Engineer: The target is a protease inhibitor I42 family protein: MEKGICLVDHFVNKMTLGGELGWFVRDYNPSTGYQWRYLPDDSGRFDLVEEITLHPSTDAVGVPGFRIWKFKANRECKGSLIFELYPPGRQEPVQRLRVEIEVEK

The starting nanobody, numbered sequentially along its chain, is: QVQLVESGGGLVRPGGSLRLSCAASGSDVSFLFMGWYRQAPGKQRELVARIYSNGATDYADSVKGRFTISRDNAKNAVYLQMNSLKPEDTAVYYCNAGTFSYRGTLYWGQGTQVTVSS

Analyst: The structures and the effect of each mutation are inferred from computer predictions, not measured.

Engineer: What does F100V do in the binder's CDR3?

Analyst: Its predicted effect is negative. F100 rests against target G4, I5 and W23, whereas valine meets only K3. Binder A56 picks up target F11, but that apparently cannot replace a broad aromatic ring against the W23 patch. The starting design remains the current lead.

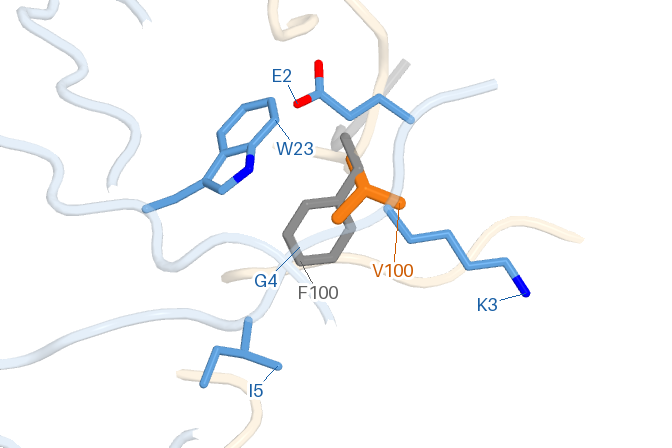
F100V is shown with the old side chain in gray, the new one in orange, and target E2, K3, G4, I5 and W23 in blue. The close-ups each come from a single predicted structure, whose polar contacts are dashed; the text follows the consensus of the predictions, so the two can differ.

Engineer: How about N54L in CDR2, with S101Y and Y102S in CDR3?

Analyst: Together they have a negative predicted effect and are dropped. L54 loses the asparagine's light contacts with target C6, F11 and N13. Y101 reaches target M1, and S102 grazes target E2 and K70 as the tyrosine did. Binder A56 again gains target F11. These modest changes don't identify which mutation is responsible.

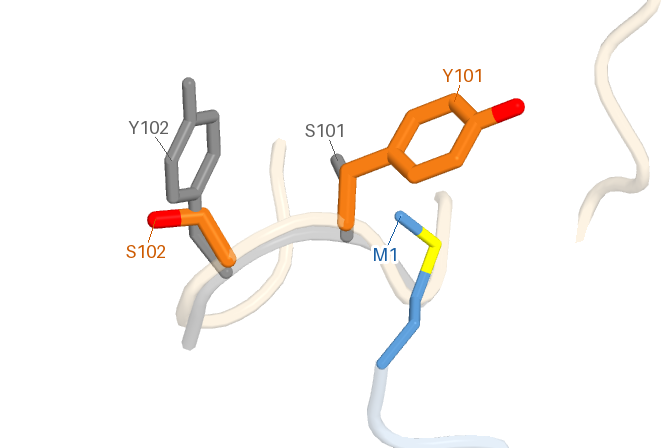
Binder mutations Y102S and S101Y appear with target M1.

Engineer: And S30E in CDR1, T57V in CDR2 and T99R in CDR3?

Analyst: That round is neutral in the prediction, so none is kept. E30 forms a salt bridge with target K3, where serine had no stable partner. V57 preserves the hydrogen bond to target H10, which uses the binder's backbone. R99 skims target W23, as threonine did, and also M1. Binder Y102 adds a backbone hydrogen bond to target K70, yet the additions bring no net benefit.

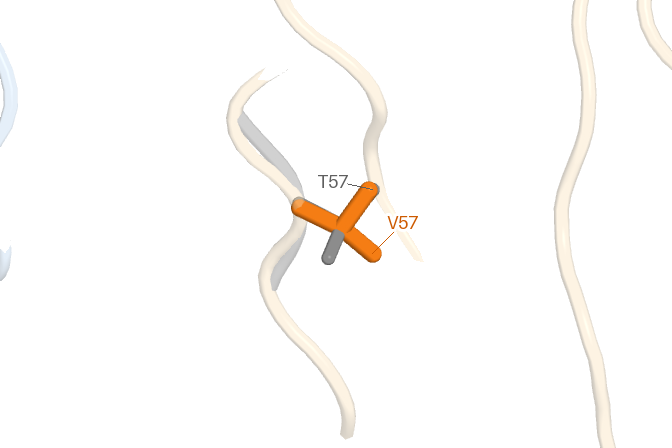
Binder mutation T57V is shown, with no target residue near enough to draw.

Engineer: What happens with D58Q in CDR2?

Analyst: The predicted effect is neutral, and D58 stays. Glutamine gives up the hydrogen bond to target H10 and only brushes R26, which suggests that bond contributes little.

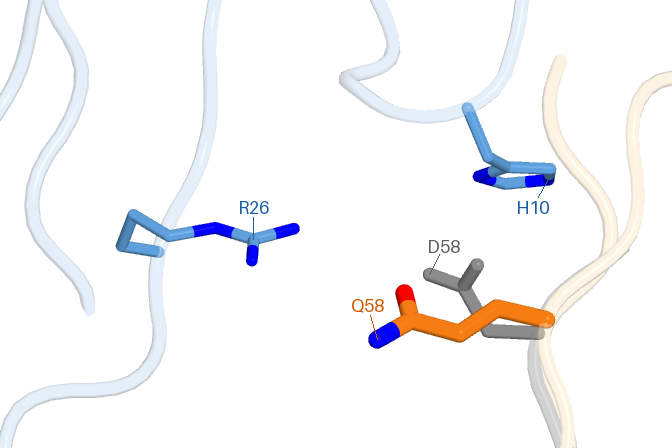
Binder mutation D58Q is drawn with target H10 and R26.

Engineer: What about Y102K in CDR3?

Analyst: It also comes out neutral and is set aside. Tyrosine lightly touches target E2 and K70, while K102 makes a backbone hydrogen bond to K70. That bond doesn't require a lysine, so this side chain probably matters little.

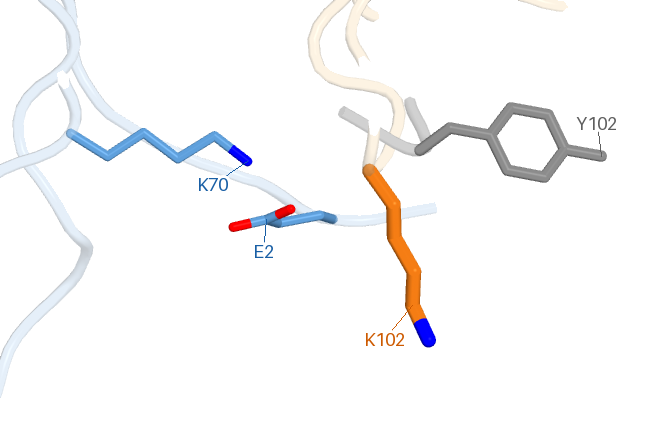
Target E2 and K70 accompany binder mutation Y102K.

Engineer: How does R50L fare in CDR2?

Analyst: The prediction is negative, so R50 stays. Arginine forms a salt bridge with target D27, despite lying near the positive R26. Leucine merely grazes target F66. Binder Q39 also loses its hydrogen bond to target V61, and binder W108 loses target F66. New contacts from binder N54, A56 and D58 don't compensate. Pairing with D27 seems worth the nearby repulsion.

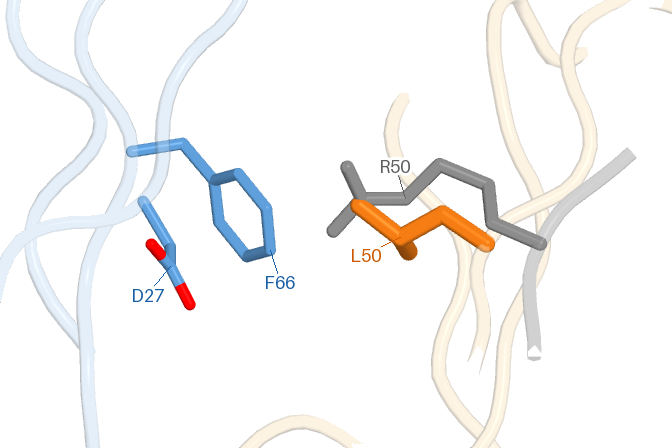
Binder mutation R50L appears with target D27 and F66.

Engineer: What does N96F do in CDR3?

Analyst: It has a strongly negative predicted effect and is discarded. Phenylalanine presses against target F66, which asparagine hardly reached. However, binder Y37 loses its packing against target D27 and F66, and binder Q39 loses its bond to target V61. Although binder N54 gains a backbone partner in target C6, the bulky ring probably disrupts a framework surface that already fits.

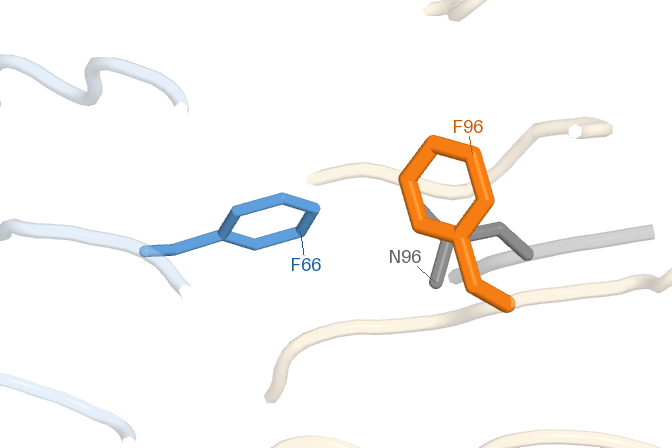
Binder mutation N96F is shown beside target F66.

Engineer: And R103Y, also in CDR3?

Analyst: A negative effect is predicted, so the current lead stands. Arginine's salt bridge with target E50 gives way to faint contacts with I52 and L54. Elsewhere, binder N54 bonds to target C6 and binder D58 pairs with target R26, but losing the positive charge opposite E50 likely costs more.

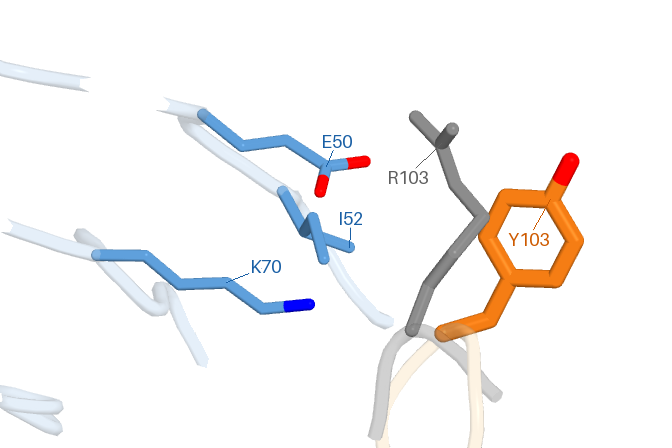
Binder mutation R103Y is drawn with target E50, I52 and K70.

Engineer: What comes of D28E in CDR1?

Analyst: Its predicted effect is neutral, and it isn't retained. Neither residue makes lasting contact with the target, so lengthening the side chain while keeping its charge plausibly changes little.

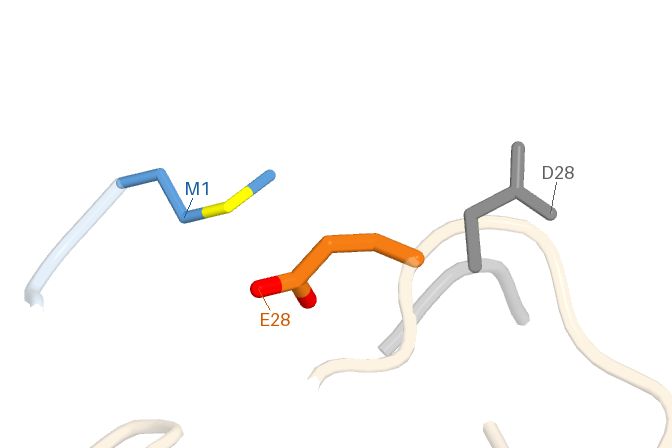
Binder mutation D28E appears with target M1.

Engineer: How about V29T, S30D and L32F together in CDR1?

Analyst: The predicted effect is positive, and this becomes the current lead. Position 29 stays out of contact. D30 brings a negative charge just within reach of target K3, which serine didn't engage. L32 lay against target C6 and W23, while F32 covers the hydrophobic W23, V25 and I68. Either charge attraction or wider packing could help, but this round cannot separate the mutations.

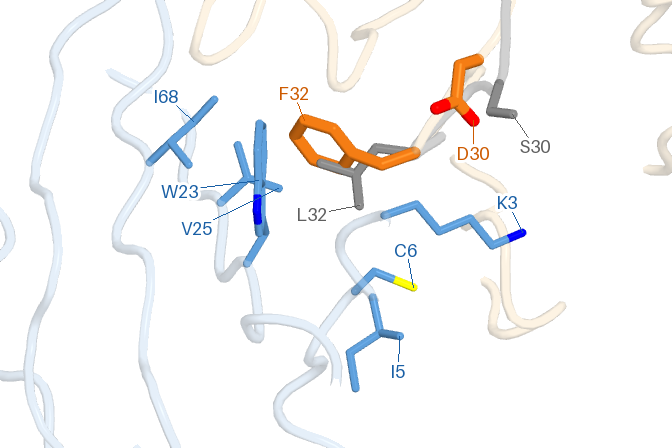
Binder mutations L32F and S30D are shown with target K3, I5, C6, W23, V25 and I68.

Engineer: On that design, what does G98L do in CDR3?

Analyst: It is positive in the prediction and joins the current lead. Glycine had no stable contact, whereas leucine nestles against target V25 and I68. Binder F32 trades target I68 for C6, and binder F33 loses target V25. Leucine probably fills a hydrophobic space that its neighbours covered less well.

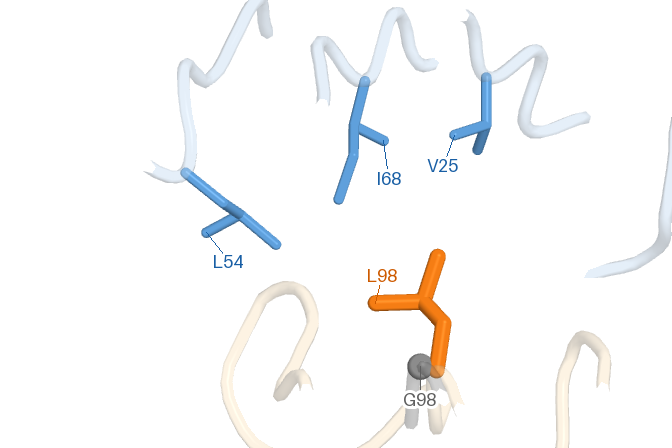
Target V25, L54 and I68 are drawn with binder mutation G98L.

Engineer: What about D58R in CDR2?

Analyst: The predicted effect is neutral, so D58 remains. In the current lead, aspartate only skims target H10. Arginine makes a salt bridge with target D9 and hydrogen-bonds to its backbone, while binder N54 gains target F11. These favorable-looking contacts don't explain the lack of change, though the cost of removing water from charged groups may offset them.

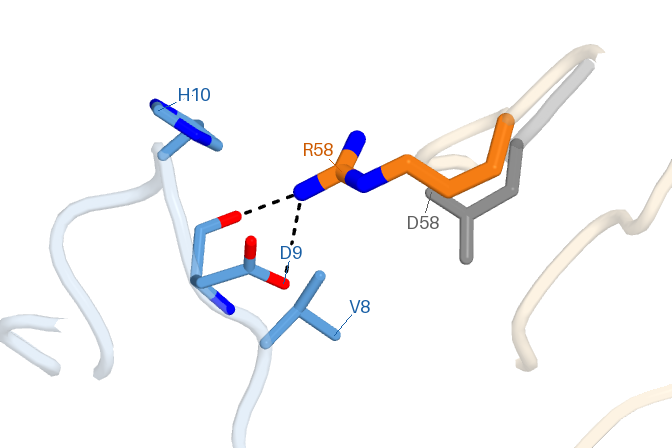
Binder mutation D58R appears with target V8, D9 and H10.

Engineer: And A56T, in the same loop?

Analyst: Neutral again in the prediction, so alanine stays. Threonine keeps alanine's contact with target V8 and adds F11, but extra packing there appears to offer little.

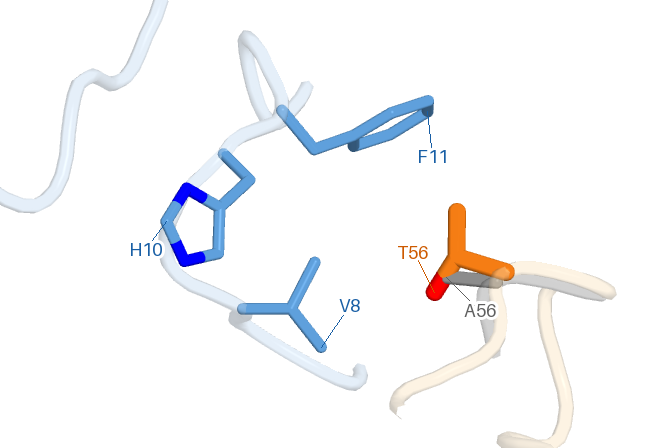
Binder mutation A56T is shown with target V8, H10 and F11.

Engineer: What happens with F32V in CDR1?

Analyst: The mutation has a positive predicted effect and is carried forward. Phenylalanine touched target C6, W23 and V25, and valine keeps only W23. However, binder F33 regains target V25 and binder N54 settles against target C6. Binder R103 also sheds a close like-charge approach to target K70, although binder Q44 loses a hydrogen bond to target N29. With L98 present, a smaller residue may let its neighbours fit better.

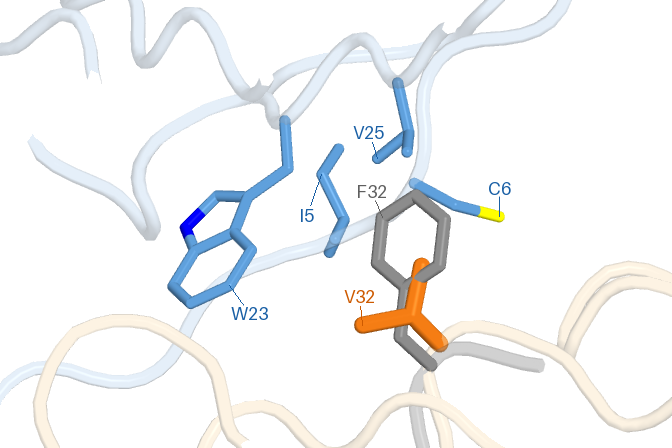
Binder mutation F32V is drawn with target I5, C6, W23 and V25.

Engineer: How do S53L in CDR2 and S101D and G104L in CDR3 fare?

Analyst: Their predicted effect is strongly negative, leaving the current lead unchanged. Position 53 still just grazes target C6, and position 101 still has no stable partner. L104 packs against target W23, I52, L54 and I68, where glycine made only light contact. Meanwhile, binder F33 and L98 both lose target V25. Leucine may crowd that patch, though its role isn't isolated.

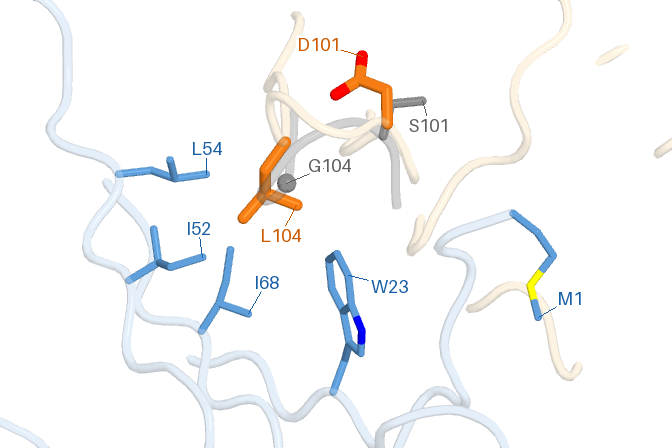
Binder mutations G104L and S101D appear with target M1, W23, I52, L54 and I68.

Engineer: And Y52D in CDR2, with S101G and R103Y in CDR3?

Analyst: A large negative effect is predicted, and none is kept. D52 retains target C6 but loses tyrosine's contact with V8, and binder N54 loses target C6. G101 brushes target W23 and K70, which serine didn't. Y103 lies against target E50 and I52 without arginine's salt bridge to E50 or backbone bond to K70. R103Y was unfavorable alone on an earlier design, so it probably contributes, but the others' shares are unclear.

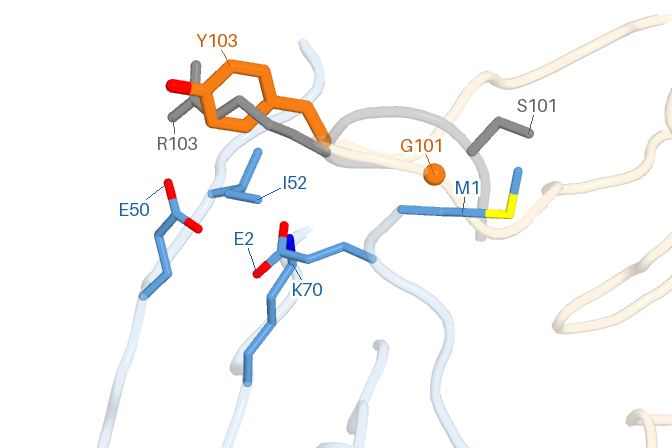
Binder mutations R103Y and S101G are shown with target M1, E2, E50, I52 and K70.

Engineer: Which design comes out best overall?

Analyst: The one carrying V29T, S30D, L32V and G98L, whose combined predicted effect relative to the start is strongly positive. Its interface is modelled with confidence, and its sequence is: QVQLVESGGGLVRPGGSLRLSCAASGSDTDFVFMGWYRQAPGKQRELVARIYSNGATDYADSVKGRFTISRDNAKNAVYLQMNSLKPEDTAVYYCNALTFSYRGTLYWGQGTQVTVSS

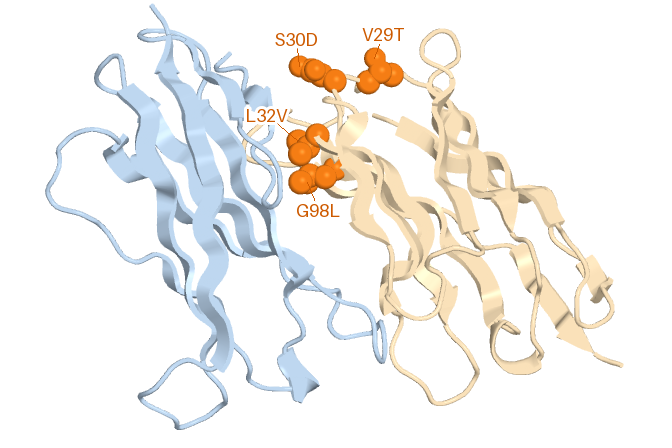
The whole final complex shows the target in pale blue and the binder in pale orange, with side chains that differ from the start as orange spheres.

Engineer: So what does this target want from a binder?

Analyst: The predictions favor hydrophobic side chains sized to fit together over target W23, V25 and I68. On the binder, that means aromatic F100, leucine at 98 and, alongside that leucine, a compact valine at 32, with F33 reaching target V25 and F66. They also favor arginines at binder positions 50 and 103, opposite target D27 and E50. Binder D30 pairs with target K3 and binder Y52 covers target C6 and V8, though neither is tested alone.

The framework supplies much of the remaining modelled interface, with binder Y37, Q39, R45 and W108 holding target D27, the V61 to P64 loop and F66. The predictions argue against shrinking F100, removing either arginine, or adding bulk at binder position 96 and possibly 104. Extra contacts from binder positions 56 and 58 bring no clear gain, so a new contact is best judged together with what it displaces.